Target, sulfurtransferase complex subunit TusD from Gammaproteobacteria: MKVLVIVNHAPWGGTLGLTALRLSRAMAADGLQLAAVFFREEGVYQCQPGRTSDAGTPDLATAWGELARECGVPLLLCSSASQRRLPSPPANDFREAGLAEVFELMEGCDRVVSF

Starting minibinder: SKELAEEMIKFLISSLKEMIKDGEDYEEEVEESIEVLKKIMSEENMKILLKKVEEVIEEVKSQ

The two are predicted to dock like this:
Amino acid sequence: MKVLVIVNHAPWGGTLGLTALRLSRAMAADGLQLAAVFFREEGVYQCQPGRTSDAGTPDLATAWGELARECGVPLLLCSSASQRRLPSPPANDFREAGLAEVFELMEGCDRVVSF
Amino acid sequence: SKELAEEMIKFLISSLKEMIKDGEDYEEEVEESIEVLKKIMSEENMKILLKKVEEVIEEVKSQ
């Protein structure tokens, strides 16, 4: 089973960003194939190290990078959201992608899950 | 699948609305996306998609 994960929520202001990470890890551990994790809207902020607002919350950028390297999962940022919201192009484990690339990935998937 | 086509339509429409809200030039991205989706989706689903895209754009222009 192949899944595309979409993350809309910022690393602050709630738990949905952390929930997206935890469920993505659980899906990978259950042997589901993650085609990619695509960050859009305020979700693009999850690529920034140290952008965790709550005490006790792990650094989500680091945790996503670990998932990407361990499981071979691409971490994709919405190009327009990234250019609008982030001060510089992403580094490390994240890269920008347009909607056309995302649709090509969706074609190969059985499910799309959004957070 | 039918469910996947519905997700693709929903995804494009929400992305279009977000780009419009933020004042971005959306036309090139939407055109590129439509060209990809024509190769993936049925003609019936493409008609639904294009109608929804036109409705969103017309709503903005009529304000």
């Amino acid at each position: 089973m192949k899944v595309l994960v979409i993350v809309n929520h910022a690393p602050w202001g709630g738990t949905l960003g952390l929930t997206a990470l935890r469920l993505s890890r659980a899906m990978a551990a259950d042997g589901l194939q993650l085609a990619a994790v695509f960050f859009r809207e305020e979700g693009v902020y999850q690529c920034q190290p140290g952008r965790t607002s709550d005490a006790g919350t792990p650094d989500l950028a680091t945790a996503w990078g670990e998932l990407a390297r361990e499981c071979g999962v691409p971490l994709l940022l919405c190009s327009s959201a990234s250019q609008r919201r982030l001060p510089s192009p992403p580094a490390n484990d994240f890269r920008e992608a347009g909607l056309a690339e995302v649709f090509e990935l969706m074609e190969g998937c059985d499910r799309v899950v959004s957070f | 699948s039918k469910e996947l086509a519905e997700e693709m339509i929903k995804f494009l429409i929400s992305s279009l609305k977000e780009m419009i809200k933020d004042g971005e030039d959306y036309e090139e991205e939407v055109e590129e996306s439509i060209e990809v989706l024509k190769k993936i989706m049925s003609e019936e689903n493409m008609k639904i998609l294009l109608k929804k895209v036109e409705e969103v754009i017309e709503e903005v222009k009529s304000q």

All structures and effects on binding come from computational prediction, and none has been confirmed by experiment.

## Variant 1: Asp22His

Asp22, in the binder's first helix, packs against target Arg84 and forms a salt bridge with it. In silico, Asp22His should raise affinity over the starting design, and it becomes the reference, the best design so far and the basis for further mutations.

His22 keeps the packing without the salt bridge. Its ring may offer the flat guanidinium group a better surface to rest against.

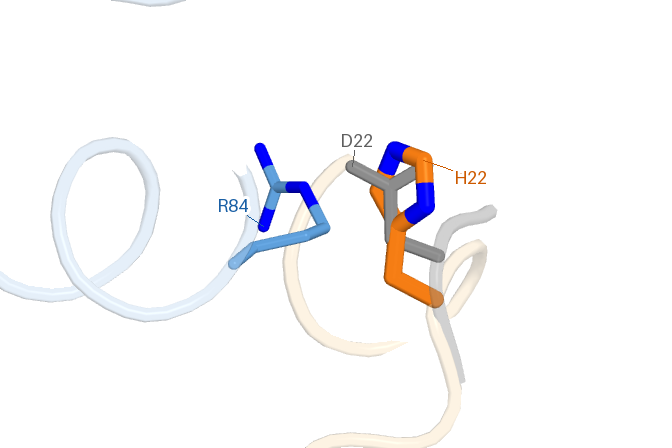
Asp22His beside target Arg84, with the old side chain in gray, the new one in orange and the target in blue. The close-ups each come from a single predicted structure, whose polar contacts are dashed; the discussion ignores those that don't recur across predictions.

## Variant 2: Glu24Gln

Glu24, in the loop after the binder's first helix, hydrogen-bonds to target Ser80 and forms a salt bridge with Arg84. Carrying Glu24Gln, the binder is predicted to bind like the reference, which stays unchanged.

Gln24 hydrogen-bonds to both Arg84 and the Ser80 backbone. A neutral amide of the same length seems to serve as well as the charge.

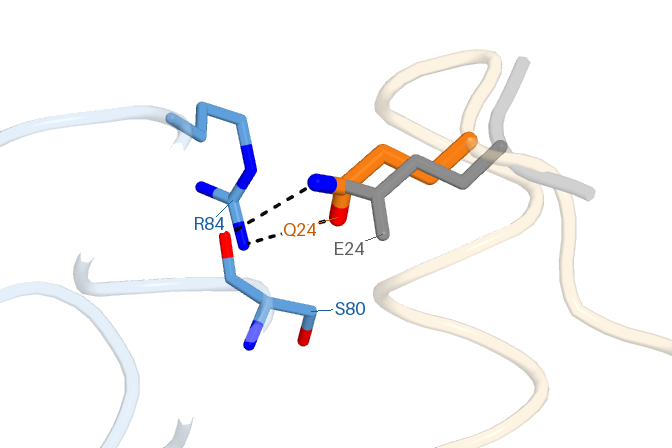
Glu24Gln with target Ser80 and Arg84.

## Variant 3: Phe11Leu

Phe11, in the binder's first helix, lies against target Ile6, Phe38, Arg40, Leu99, Val102, Phe103 and Met106. With Phe11Leu in place, predicted binding is much stronger than for the reference, and the mutation is carried forward.

Leu11 touches a narrower patch: Phe38, Arg40, Leu99 and Phe103. Elsewhere, binder Glu18 gains a salt bridge to target Arg85, and binder Met8 loses target Glu107. The contacts alone do not explain the large gain, but leucine may fit this mostly hydrophobic site with less crowding than a rigid ring.

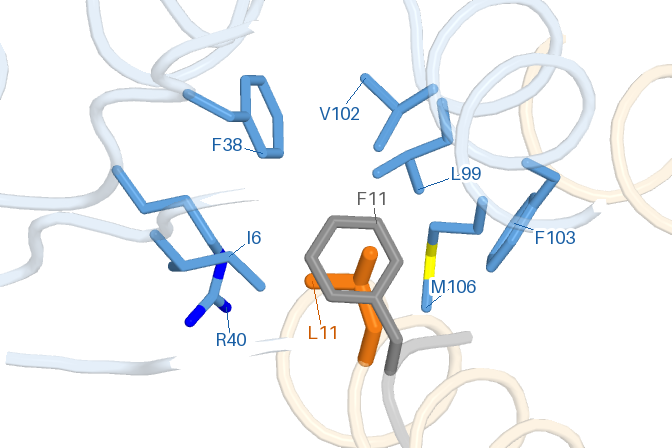
Phe11Leu among target Ile6, Phe38, Arg40, Leu99, Val102, Phe103 and Met106.

## Variant 4: Glu7Gln

Glu7, in the binder's first helix, rests on Val112 in a target strand. Following Glu7Gln, modelled binding is reduced, so the reference stands.

Gln7 still touches Val112, and the changes lie elsewhere. Binder Leu11 trades target Phe38 and Leu99 for Met106, binder Ser15 loses its hydrogen bond to target Arg40, and binder Lys39 gains salt bridges to target Glu104 and Glu107. The helix may sit differently, but the cause of the loss is unclear.

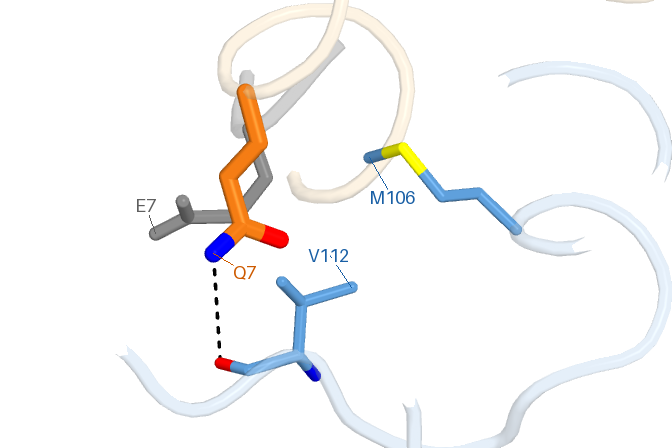
Glu7Gln near target Met106 and Val112.

## Variant 5: Leu4Lys + Glu7Gln + Glu24Gln

In the reference, binder Leu4 packs on target Met106, Glu7 touches target Val112, and Glu24 hydrogen-bonds to target Ser80. Introduced together, the three mutations produce a predicted gain in binding, and all enter the reference.

Lys4 packs on Val112 and hydrogen-bonds to the target backbone at Met106, Glu107 and Cys109, where a helix gives way to a loop. Exposed carbonyls at a helix end suit an ammonium group. Gln7 stays on Val112, while Gln24 packs on Ser80 and hydrogen-bonds to its backbone and to target Arg84. Binder Leu11 again shifts toward Met106, Ser15 switches from target Arg40 to Ser80, and Lys39 pairs with target Glu104.

Neither glutamine helps when tried singly, which makes Lys4 a plausible contributor. It is not tested alone, however, so the gain belongs to the combination.

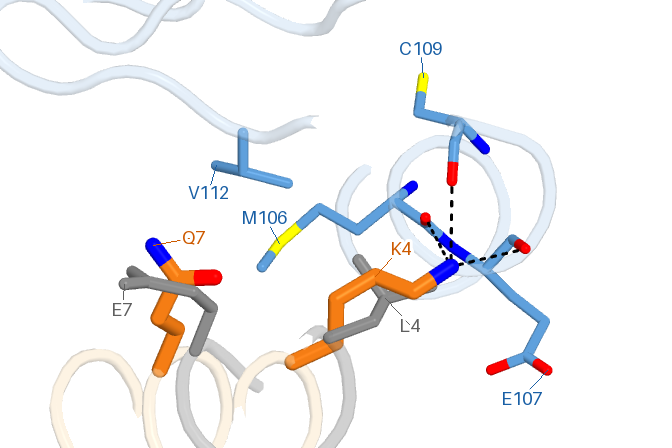
Leu4Lys and Glu7Gln with target Met106, Glu107, Cys109 and Val112.

## Variant 6: Lys4Phe

Binder Lys4 bonds to the target backbone at Met106, Glu107 and Cys109, and touches Val112. With Lys4Phe, the binder is expected to perform like the reference, which keeps Lys4.

Phe4 gives up the hydrogen bonds and packs on target Met106, Cys109, Arg111 and Val112. Broader packing may make up for the lost polar contacts, so a positive charge does not appear essential here.

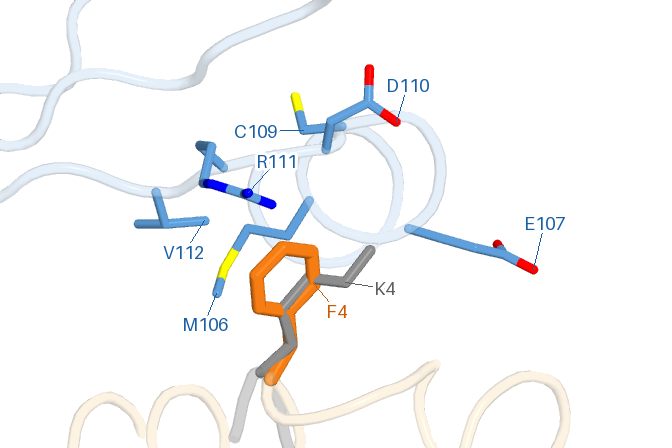
Lys4Phe beside target Met106, Glu107, Cys109, Asp110, Arg111 and Val112.

## Variant 7: Met19Thr

Met19, late in the binder's first helix, packs against target Ser80. In silico, Met19Thr should lower affinity, and it is not kept.

Thr19 only grazes Ser80 and Arg84. Binder Ser15 loses its hydrogen bond to Ser80, and Gln24 no longer packs there. The short, branched side chain probably cannot fill the space that methionine occupies.

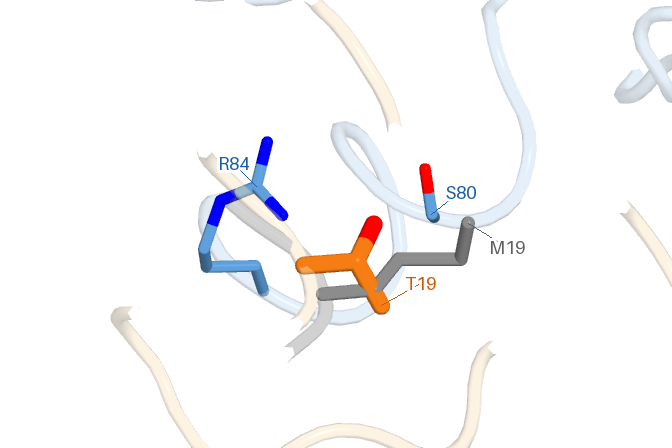
Met19Thr near target Ser80 and Arg84.

## Variant 8: Ser15Ala + Met19Lys + Val36Ala

Binder Ser15 hydrogen-bonds to target Ser80, and Met19 packs on the same residue. Val36, in the binder's second helix, covers target Ala100, Phe103 and Glu104. Carrying Ser15Ala + Met19Lys + Val36Ala, the binder is predicted to bind worse than the reference, so the set is dropped.

Ala15 has only marginal contact with target Leu99, Lys19 still reaches Ser80, and Ala36 retains just Ala100. Binder Leu12 loses Phe103, although Ile40 picks it up, and Gln24 lets go of Ser80. Weaker packing at both patches could explain the result, but no single mutation can be blamed.

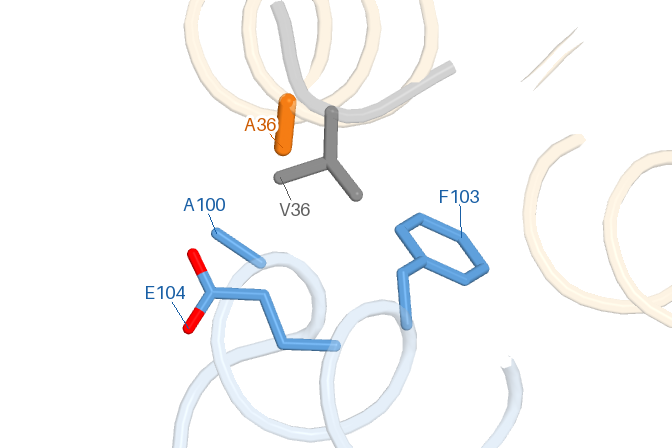
Val36Ala against target Ala100, Phe103 and Glu104.

## Variant 9: Gln7Arg + Glu18Ala + Val36Ala

Binder Gln7 touches target Val112, Glu18 sits near the like charge of target Glu41, and Val36 covers target Ala100, Phe103 and Glu104. With Gln7Arg + Glu18Ala + Val36Ala in place, computed binding is weaker than for the reference, and none is retained.

Arg7 adds hydrogen bonds to target Ser114 and the Val112 backbone, and Ala18 removes the apparent repulsion. However, Ala36 again keeps only Ala100, and binder Leu11 loses target Met106. Lost packing may outweigh the polar gains. Val36Ala is shared with variant 8, making it a suspect without isolating its effect.

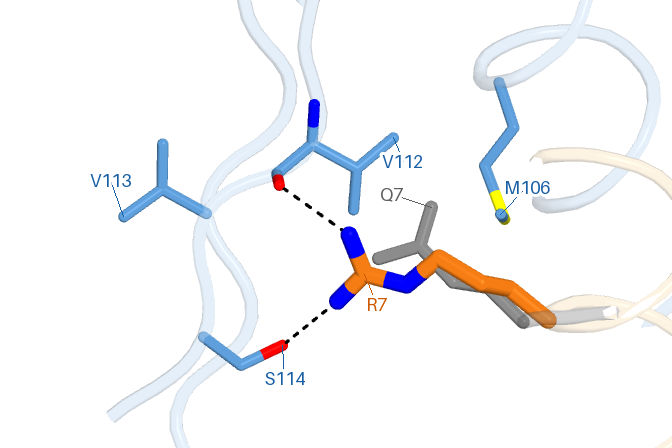
Gln7Arg with target Met106, Val112, Val113 and Ser114.

## Variant 10: Ser14Ala

Ser14, in the binder's first helix, hydrogen-bonds to target Arg40. Following Ser14Ala, predicted binding is essentially unaltered, and the reference keeps serine.

Ala14 scarcely reaches Arg40. The hydrogen bond may be worth little, or alanine's preference for helices may offset its loss.

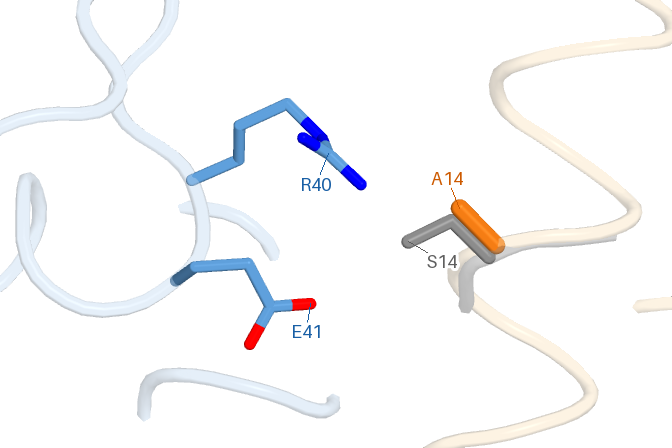
Ser14Ala near target Arg40 and Glu41.

## Variant 11: Glu32Asp

Glu32, in the binder's second helix, just brushes target Ala100. Introduced into the reference, Glu32Asp produces no net change in modelled binding and is not adopted.

Asp32 is equally peripheral. Shortening this side chain while keeping its charge seems to disturb little.

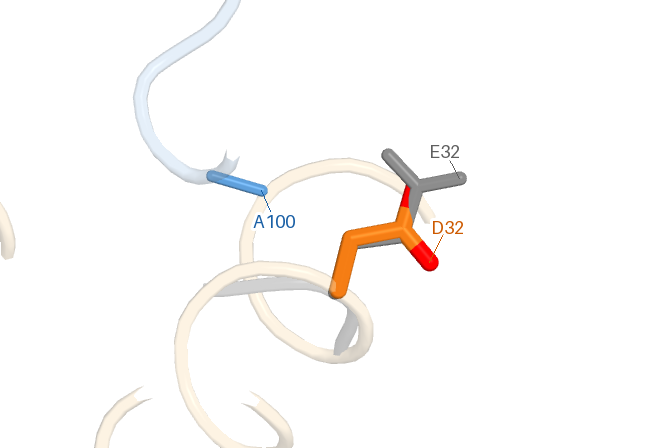
Glu32Asp beside target Ala100.

## Variant 12: Leu50Glu

Leu50, in the binder's third helix, has no persistent contact with the target. With Leu50Glu, the binder is expected to match the reference, which stays as it is.

Glu50 also lies away from the interface, the likely reason that such a different side chain is tolerated. This says little about the stability of the binder's own fold.

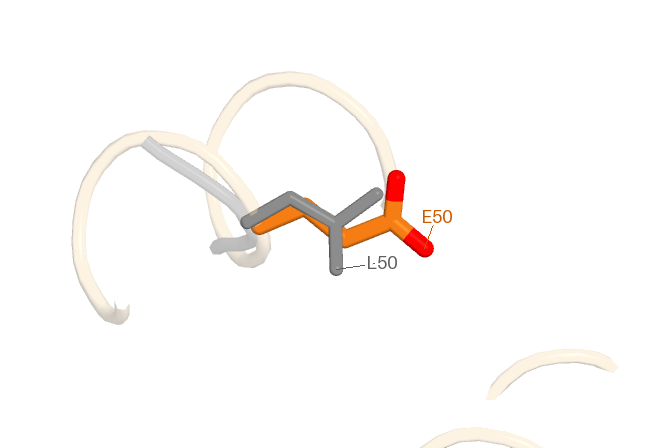
Leu50Glu, with no target residue close enough to be drawn.

## Variant 13: Gln24Asp

Binder Gln24 packs on target Ser80 and hydrogen-bonds to its backbone and to Arg84. In silico, Gln24Asp should lower affinity sharply, so Gln24 stays.

Asp24 forms a salt bridge with Arg84 but loses Ser80, as does binder Ser15. Since glutamate and glutamine both reach Ser80 and perform alike in variant 2, the problem is probably length more than charge.

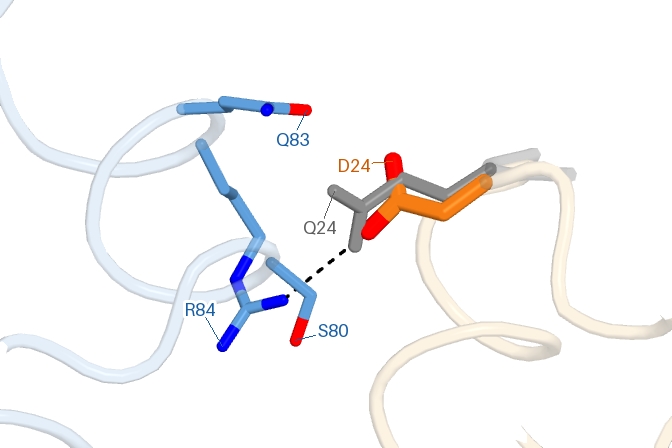
Gln24Asp with target Ser80, Gln83 and Arg84.

## Variant 14: Met19Ala

Binder Met19 lies against target Ser80. Carrying Met19Ala, the binder is predicted to bind far worse than the reference, and methionine is retained.

Ala19 leaves Ser80 and only skims target Arg84, while binder Ser15 loses its bond to Ser80. Together with the milder loss for threonine, this suggests that position 19 needs enough bulk and reach to meet the target helix.

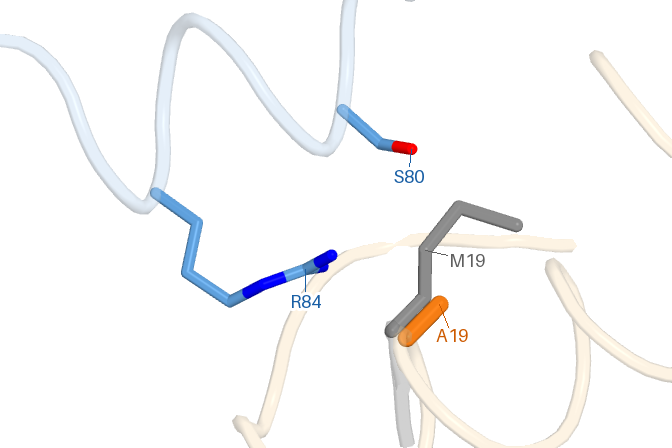
Met19Ala near target Ser80 and Arg84.

## Variant 15: His22Arg + Glu29Met + Ile40Val

Binder His22 rests on target Arg84. In the binder's second helix, Glu29 packs on target Leu99 and hydrogen-bonds to its backbone, while Ile40 touches target Glu107. With His22Arg + Glu29Met + Ile40Val in place, predicted binding is much weaker, and the reference stands.

Arg22 still packs on Arg84 but brings like charges together. Met29 loses the backbone bond and hardly contacts Leu99, whereas Val40 keeps Glu107. Binder Ser15 and Gln24 both lose target Ser80. Repulsion and the missing bond are plausible causes that this variant cannot separate.

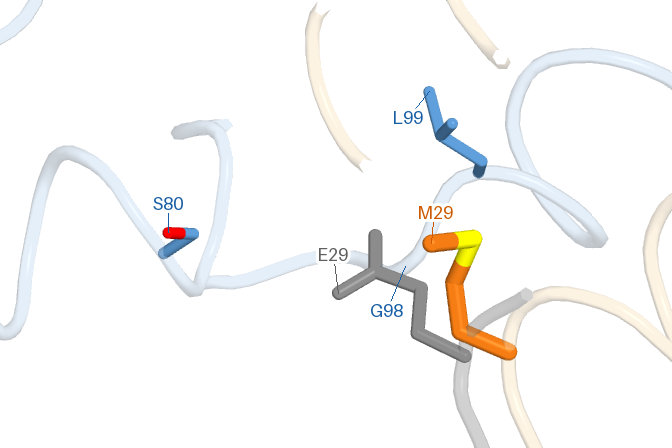
Glu29Met near target Ser80, Gly98 and Leu99.

## Variant 16: Glu29Gln

Binder Glu29 packs against target Leu99 and bonds to its backbone. Following Glu29Gln, computed binding is about the same, and the reference keeps glutamate.

Gln29 preserves both interactions, suggesting that a hydrogen-bond acceptor with this reach is enough. The bond from binder Ser15 to target Ser80 disappears, as it also does in variant 6, so its loss alone is unlikely to explain the weaker variants.

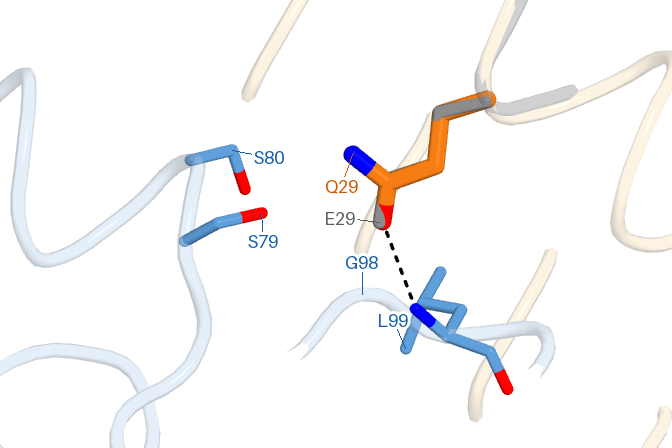
Glu29Gln with target Ser79, Ser80, Gly98 and Leu99.

## Variant 17: Met8Phe

Met8, in the binder's first helix, packs on target Phe103, Met106 and Glu107. Introduced into the reference, Met8Phe produces a predicted loss in binding and is not kept.

Phe8 touches the same residues, but its neighbours shift. Binder Leu11 trades target Met106 for Leu99, Val36 loses target Phe103, and Ser15 loses target Ser80. The rigid ring may disturb packing that flexible methionine accommodates.

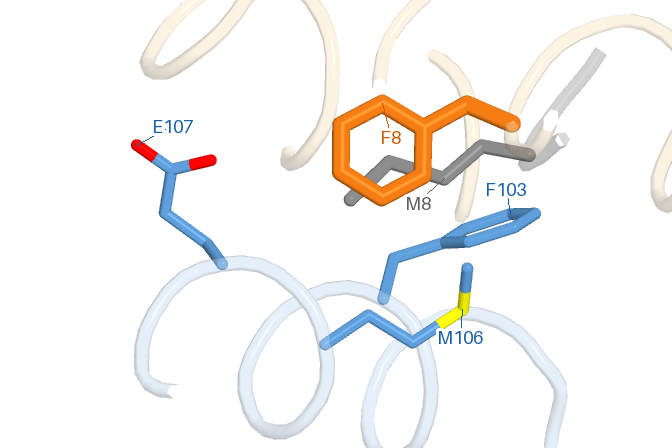
Met8Phe against target Phe103, Met106 and Glu107.

## The resulting design

The best design overall is variant 5, which carries Leu4Lys + Glu7Gln + Phe11Leu + Asp22His + Glu24Gln. Its interface is confidently modelled, and it is predicted to bind far better than the starting design.

Final sequence: SKEKAEQMIKLLISSLKEMIKHGQDYEEEVEESIEVLKKIMSEENMKILLKKVEEVIEEVKSQ

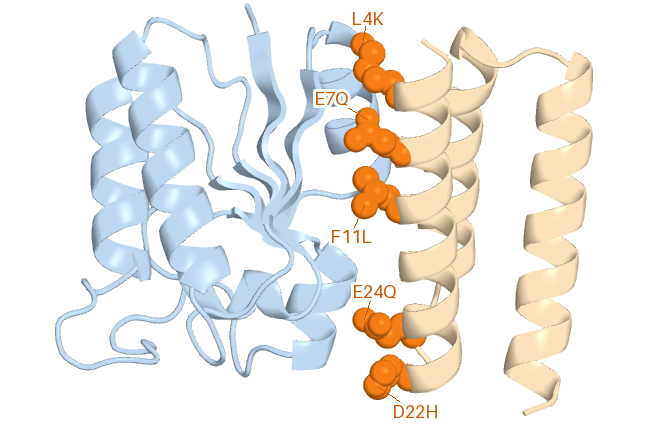
The final complex, with the target in pale blue, the binder in pale orange and side chains that differ from the start as orange spheres.

## What the predictions favor

Around target Phe103 and Met106, the predictions favor aliphatic side chains, with binder Leu11 and Met8 each preferred to phenylalanine. Binder Leu12, Ser33, Val36 and Leu37 complete the cover over Phe103. Both variants that shrink Val36 fare worse, though each carries other mutations.

At target Ser80 and Arg84, reach appears to count for more than salt bridges. The predictions favor methionine at binder position 19, histidine over aspartate at 22, and glutamine or glutamate at 24. They disfavor alanine or threonine at 19 and aspartate at 24. Arginine at 22 is suspect, but is tested only in combination.

Toward the edges, binder position 29 accepts glutamate or glutamine against the target Leu99 backbone, and position 4 accepts lysine or phenylalanine near target Met106 and Val112. Gln7 is supported only alongside Lys4 and Gln24. Binder positions 14, 32 and 50 tolerate the substitutions tried, with no predicted gain.